Antibody Fv variants against the EthD protein

The starting design is an antibody Fv that sits against a helix and the neighbouring loop and strand of its target, the ethyl tert-butyl ether degradation protein EthD from Actinomycetes. All structures and binding outcomes here are computed predictions, and none has been measured.

Target sequence: MADKFIQIVFSNPLDGKDDEFNDWYDNVHIPDLLSIPGMLSAQRYNLKDAQIYHAEGSTAPAHRYAVIYEMEGDVNAILGKIQEGVAAGQITMADCLDMSSWQLSFWTARSSEVNA

Starting design: VH: EVQLVESGGGLVQPGGSLRLSCAASGFTFSDHDMNWVRQAPGKGLEWVGEIGGEFFYYTTHYAESVKGRFTISRDDSKNSLYLQMNSLKTEDTAVYYCARIPNWFLELLFNDYSDMPWGQGTTVTVSS VL: DIVMTQTPLSLSVTPGQPASISCKSSQSLRLIKGMDALNWVLQKPGQSPQRLIYEATNRDSGVPDRFSGSGSGTDFTLKISRVEAEDVGVYYCMQNLLGVTFGQGTKLEIK

Structure prediction before any mutation:
């Protein structure tokens, strides 16, 4: 039975580089990553504005973009393939990406989906 | 404080074997790649090999000059790194250092800039 | 394998004068803008090596600001703005992109 899980990545472009960042992410990065065995799907998200972010005492969200990947198999083997791809120049990391803000995490389902 | 302390060096004949140890403290050992680096008398630094941490399933890589003769292992329960050296040659004579060399991929992914501690070294002399 | 080539292999410098060391790699070490897998390491006489610079340009904690790293891709430079007596030793560039490779070393002496 395949070990299915998700990866959540939060990221930002460098200031003023949103168009270049989104173009690279959509047209280069996602296709490159999905070519790796064990990467099943990807969906990107924009930060949705909400009044709660602007409330006194709130901390503004740190990221404007997120992506959720569905994955299966050995997460560390998949990451190893990504590392090899970057080192060999086969997976390109864009200069417009602010890597200082980059955050990622892996998650397994705790429960079946629960609907309203 | 991070400390790395090598031991096990000594005099050995060509064709012989020797096992080096490196005791680590002051950090979560299982999280980190570990490396052996050597320095022959009067020469520069030469990488011997590495062993990945838990994240990379303890995968090993070796310099061509030692491949097939040297084996790197670790015991995370003892915070220890090992170098088994077999079929020793006179050109293996060197000071052997244990080092924690950061993994660029982990630094990239987690924005975590680790220092690079070295041990004090242990001397291996391969001579008739 | 990635080959690292240093020049010069030996430097003799009057105290207070600048020093500059070049390192060239056989392939690009660039990962992303501002992040190259290139390090500068100093081994002082009788001591273990210690890292001075990581990611081509960033000083390690406790490293004096007279040390600076520059360059990207295949060409890198370490500069010491004013050499002091405590700076004597052998300087290595070191790549950690694919395994680890050291340059030949540059011996710095006080003249």
């Amino acid at each position: 039975m395949a070990d299915k899980f998700i990866q959540i990545v939060f990221s930002n472009p460098l200031d003023g580089k949103d168009d270049e960042f989104n173009d690279w992410y959509d047209n280069v990065h996602i296709p490159d990553l999905l070519s790796i065995p064990g990467m099943l799907s990807a969906q990107r998200y924009n930060l949705k504005d909400a009044q709660i972010y602007h409330a006194e005492g709130s901390t503004a969200p740190a990221h404007r973009y997120a992506v959720i990947y569905e994955m299966e198999g050995d997460v560390n083997a998949i990451l190893g393939k990504i590392q090899e791809g970057v080192a060999a120049g086969q997976i390109t990391m864009a200069d417009c990406l602010d890597m200082s803000s980059w955050q990622l995490s892996f998650w397994t389902a705790r429960s079946s989906e629960v609907n309203a | 404080e991070v400390q790395l302390v090598e031991s096990g060096g000594g005099l050995v004949q060509p064709g012989g074997s020797l096992r080096l140890s490196c005791a680590a403290s002051g950090f979560t050992f299982s999280d980190h790649d570990m490396n052996w680096v050597r320095q022959a008398p009067g020469k520069g630094l030469e990488w011997v090999g590495e062993i990945g941490g838990e994240f990379f399933y303890y995968t090993t890589h070796y310099a061509e000059s030692v491949k097939g003769r040297f084996t790197i292992s670790r015991d995370d329960s003892k915070n220890s790194l090992y170098l088994q050296m077999n079929s020793l040659k006179t050109e293996d004579t060197a000071v052997y250092y244990c080092a924690r060399i950061p993994n660029w991929f982990l630094e990239l992914l987690f924005n975590d800039y680790s220092d690079m501690p070295w041990g004090q070294g242990t001397t291996v002399t391969v001579s008739s | 394998d990635i080959v690292m080539t240093q020049t010069p292999l030996s430097l003799s410098v009057t105290p207070g004068q600048p020093a500059s060391i070049s390192c060239k790699s056989s392939q690009s070490l660039r990962l992303i803008k501002g992040m190259d897998a290139l390090n500068w390491v100093l081994q002082k006489p009788g001591q273990s090596p210690q890292r001075l610079i990581y990611e081509a340009t960033n000083r390690d904690s406790g490293v004096p600001d007279r040390f600076s790293g520059s360059g990207s891709g295949t060409d890198f430079t370490l500069k010491i703005s004013r050499v002091e007596a405590e700076d004597v030793g052998v300087y290595y560039c070191m790549q950690n992109l694919l395994g680890v490779t050291f340059g030949q070393g540059t011996k710095l002496e006080i003249k």

Heavy and light chain residues carry the prefixes H: and L:, and target residues have none. Numbering runs sequentially along each chain and follows no antibody scheme.

The target helix is held mainly by aromatics. From CDR-H3, H:F105 lies against L79, I82 and Q83, and H:W104 against Q83, V86 and A87. From CDR-H2, H:F55 meets L79, H:F56 meets Q83, and H:Y57 reaches D74 and N76. L:L97 and L:L98 of CDR-L3 flank A87. Beyond the helix, H:L108 touches M99, H:L109 touches L104, and CDR-L1 runs along the loop around D95. Each mutant is built on, and compared with, the best design so far, called the template.

L:L31W replaces a CDR-L1 leucine that only grazes V86 and M93. Predicted affinity is lower, and the leucine stays. The mutant cannot be placed on the target with confidence, so its contacts are unknown. The indole may be too bulky for the space between the target's helix and loop.

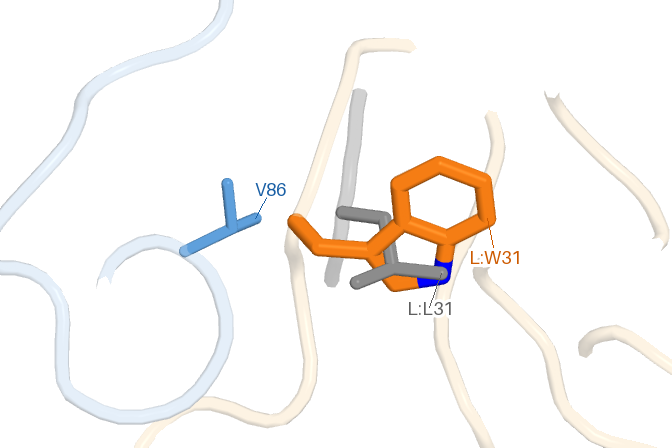
L:L31W beside V86, with the old side chain in gray, the new one in orange and the target in blue, as in all close-ups. Here and below, any dashes link polar atoms that lie close in one sampled model; some don't hold up in repeat predictions, and the text doesn't count them.

H:F105L changes the CDR-H3 ring that rests on L79, I82 and Q83. This mutant scores far below the template and is dropped. No reliable binding geometry emerges. Since leucine is also hydrophobic, the likely inference is that this face of the helix needs the size and flat surface of the ring.

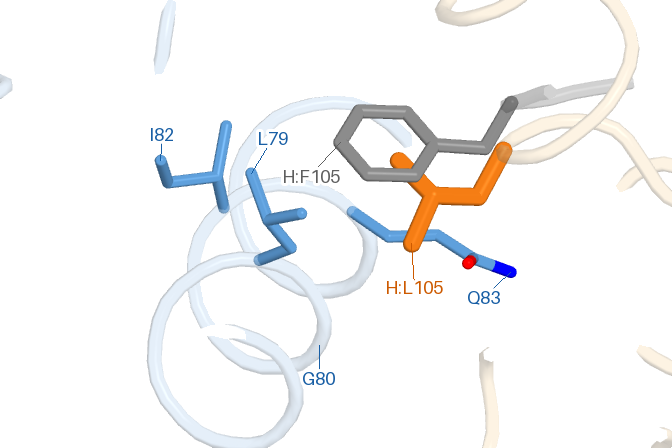
H:F105L overlaid on the template's pose, with L79, G80, I82 and Q83.

H:L109K + L:R30G alters a leucine in contact with the strand residue L104 and an arginine that forms a salt bridge with D95. Predicted binding is greatly reduced, and neither substitution is kept. The complex is too uncertain to interpret. A charge beside a hydrophobic patch and the loss of a partner for D95 could both be costly, but the pair does not separate them.

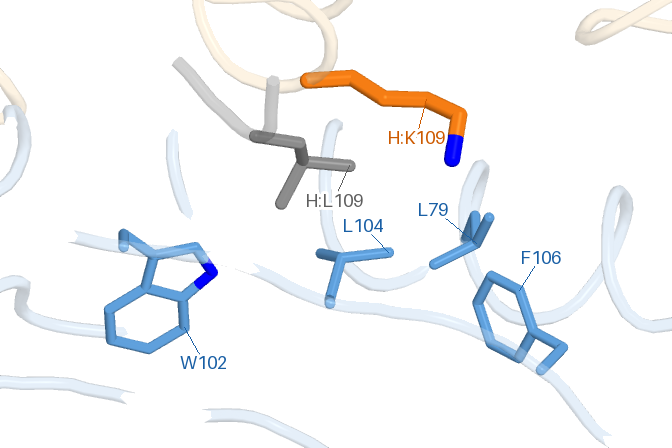
H:L109K overlaid on the template's pose, with L79, W102, L104 and F106.

In H:F105L + L:I32Y, the phenylalanine on the helix changes along with an isoleucine that touches A94, L97 and M99. The pair ranks far lower and is set aside. It has no dependable placement on the target. H:F105L alone causes a large drop, so little can be learned about the tyrosine.

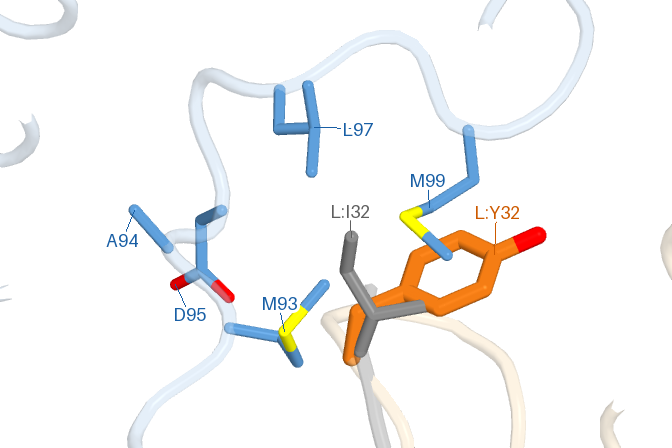
L:I32Y with M93, A94, D95, L97 and M99.

L:I32F + L:K33R changes the same isoleucine and the adjacent lysine, which lies against D95 and makes a backbone hydrogen bond with it. Predicted binding is essentially unchanged, so the template stands. L:F32 keeps M99 and trades A94 and L97 for M93, while L:R33 preserves both interactions with D95. Elsewhere, H:Y57 loses its hydrogen bond to D74 and its contact with N76. The flexible methionines appear able to accommodate either a branched or an aromatic neighbour, although gains and losses may be cancelling.

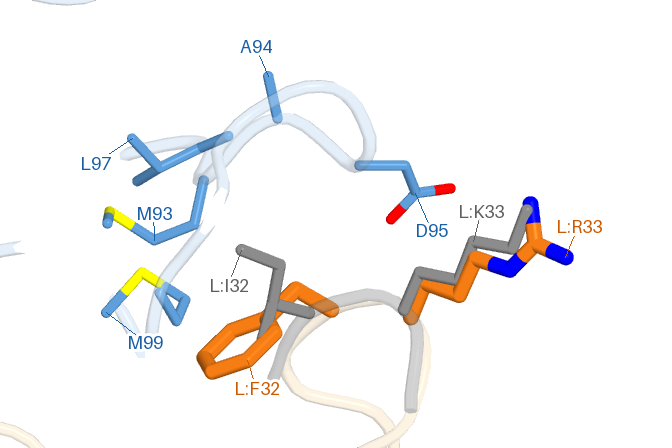
L:I32F + L:K33R with M93, A94, D95, L97 and M99.

H:F56Q + H:L109K puts polar side chains in place of the phenylalanine on Q83 and the leucine on L104. Predicted affinity is much lower, and the mutant is dropped. Its position on the target is unresolved. Both mutants containing H:L109K fall sharply, which casts suspicion on a lysine in this nonpolar area, but each carries a second substitution that could be responsible.

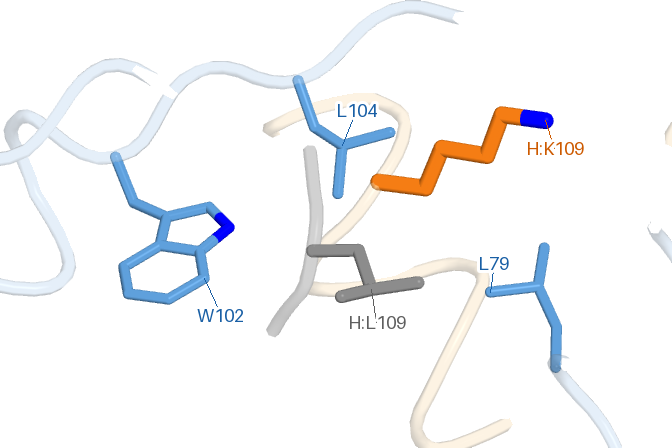
H:L109K overlaid on the template's pose, with L79, W102 and L104.

L:R30H exchanges the arginine of the D95 salt bridge for histidine. The mutant scores above the template and takes its place. L:H30 forms a hydrogen bond with D95, and L:I32 loses contact with A94. A shorter, less flexible donor may engage this aspartate at a smaller cost in ordering, so a salt bridge need not be the preferred way to meet an acidic residue.

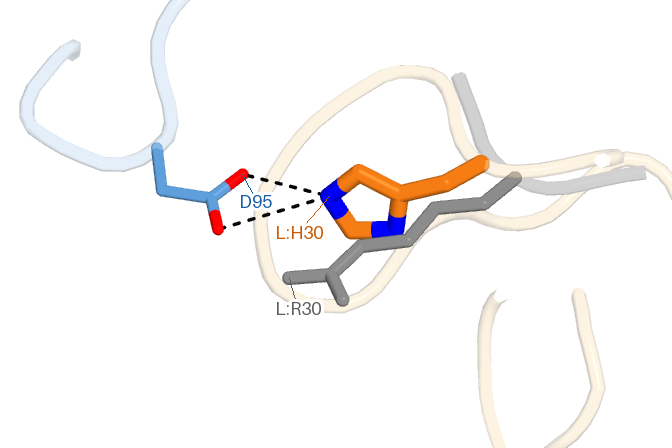
L:R30H beside D95.

H:G52Q + L:L31I + L:L98R involves three lightly engaged positions. In the current template, neither H:G52 nor L:L98 holds a steady target contact, and L:L31 just brushes V86 and M93. Predicted binding is improved, and all three substitutions are carried forward. L:R98 lies against A87 and A88, H:Q52 grazes Q83, and L:I31 behaves much like the leucine. Nearby, H:F55 gains a backbone hydrogen bond with N76, H:N103 gains a hydrogen bond to Q83, and H:F56 shifts from Q83 to L79. The benefit could come from a positive side chain near the helix's C-terminal end or from a reseated CDR-H2, and no single substitution can be credited.

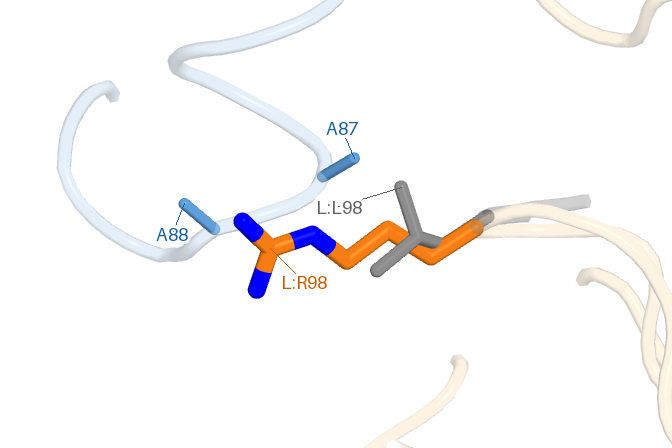
L:L98R with A87 and A88.

H:Y57G + L:K33F replaces the tyrosine that hydrogen bonds to D74 and lies against D74 and N76, together with the lysine at D95. The mutant ranks lower and is not kept. H:G57 has no stable contact, H:F55 no longer rests on N76, and H:F56 leaves L79. L:F33 retains both interactions with D95, as is plausible when the hydrogen bond involves backbone. The missing tyrosine is therefore the likelier cause, though it is not tested alone.

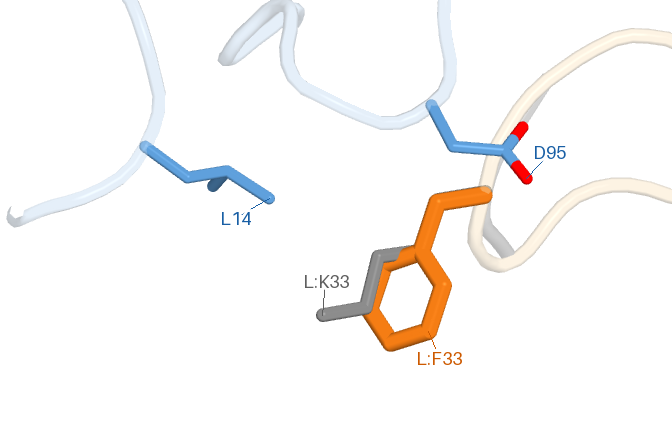
L:K33F with L14 and D95.

H:F105S puts a small polar residue where the ring covers L79, I82 and Q83. Predicted affinity is far lower, and the phenylalanine stays. Serine reaches only Q83, giving up both hydrophobic partners. Taken with H:F105L, this suggests that covering L79 and I82 takes a side chain that is both large and nonpolar.

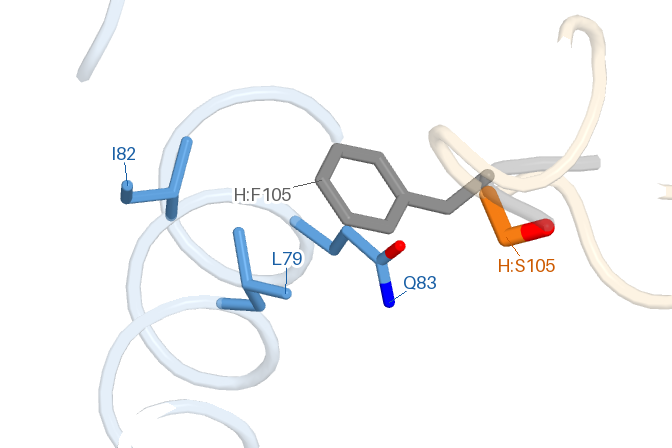
H:F105S with L79, I82 and Q83.

H:Y113R + L:A37V changes one residue in CDR-H3 and one in CDR-L1, neither in steady contact with the target. The pair ranks higher and becomes the template. The new side chains make no steady contact either, so direct interactions do not explain the result. Support for the loop conformations or longer-range attraction to the acidic target is possible.

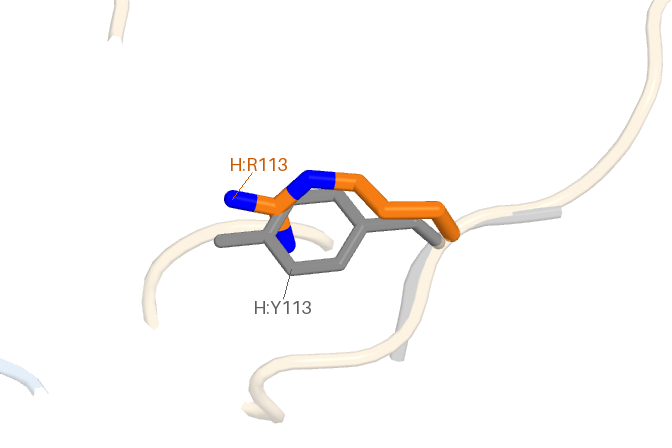
H:Y113R, with no target residue near enough to be drawn.

H:N103R lengthens the CDR-H3 residue that hydrogen bonds to Q83. It scores below the template, which keeps its asparagine. Arginine still bonds to Q83 and also presses against it, and H:L109 picks up contact with L104. However, H:F55 loses L79, and H:F56 loses L79 and G80. The larger side chain probably eases the CDR-H2 rings off the helix, outweighing its local gain.

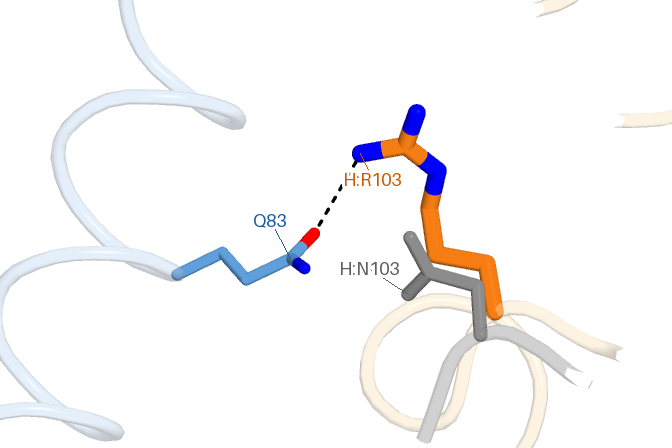
H:N103R beside Q83.

L:I31V shortens an isoleucine that, in this template, rests on M93. Predicted affinity is about the same, and the isoleucine is retained. Valine contacts V86 instead, while the H:N103 hydrogen bond to Q83 and the close fit of L:H30 against D95 are lost. The position seems to accept various modest aliphatic side chains, in contrast to the much larger tryptophan.

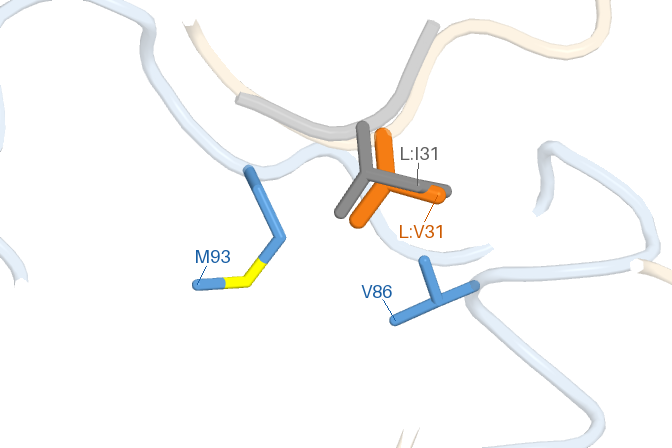
L:I31V with V86 and M93.

H:F56W + H:L108T + L:Q27I alters a phenylalanine now lying on N76, L79 and G80, a leucine on M99, and a glutamine that hydrogen bonds to the backbone of A87. Predicted binding is sharply reduced, and the template stands. H:W56 keeps L79 and G80 but not N76, H:T108 scarcely reaches M99, and L:I27 has no lasting contact. Each substitution gives up some interaction, so any or all may contribute.

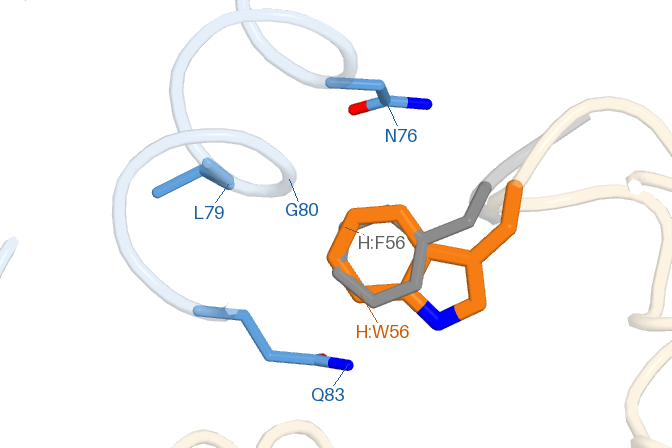
H:F56W with N76, L79, G80 and Q83.

The best design of the series carries H:G52Q + H:Y113R + L:R30H + L:L31I + L:A37V + L:L98R. Its predicted affinity is far higher than that of the starting design, and its interface is modelled with confidence.

Final design: VH: EVQLVESGGGLVQPGGSLRLSCAASGFTFSDHDMNWVRQAPGKGLEWVGEIQGEFFYYTTHYAESVKGRFTISRDDSKNSLYLQMNSLKTEDTAVYYCARIPNWFLELLFNDRSDMPWGQGTTVTVSS VL: DIVMTQTPLSLSVTPGQPASISCKSSQSLHIIKGMDVLNWVLQKPGQSPQRLIYEATNRDSGVPDRFSGSGSGTDFTLKISRVEAEDVGVYYCMQNLRGVTFGQGTKLEIK

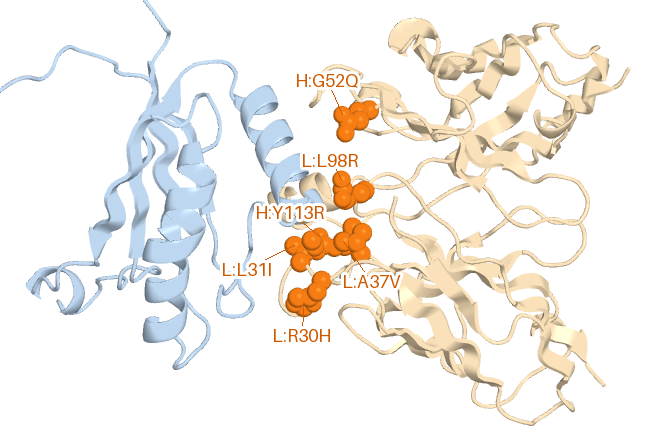
The whole final complex, with the target in pale blue, the Fv in pale orange and side chains that differ from the start as orange spheres.

Against this target, the predictions favor aromatic cover along the helix. The clearest preference is for phenylalanine at H:105, over L79, I82 and Q83. It is flanked by H:W104 toward V86 and A87, and by H:F55, H:F56 and H:Y57 across the stretch from D74 to G80, although H:W104 and H:F55 are never varied. The patch formed by M93, M99, W102 and L104 appears to suit nonpolar partners: leucines at H:108 and H:109, a modest aliphatic residue at L:31, and isoleucine or phenylalanine at L:32.

Around that core, the predictions favor compact hydrogen bonding side chains over arginine at two sites, with histidine at L:30 for D95 and asparagine at H:103 for Q83. L:Q27 and L:R98 meet the end of the helix in the best design, while L:33 keeps its backbone hydrogen bond with quite different side chains. The substitutions to avoid are leucine or serine at H:105, tryptophan at L:31 and arginine at H:103. On the weaker evidence of combined substitutions, the predictions also disfavor removing the H:Y57 ring or placing polar residues at H:56, H:108 and H:109.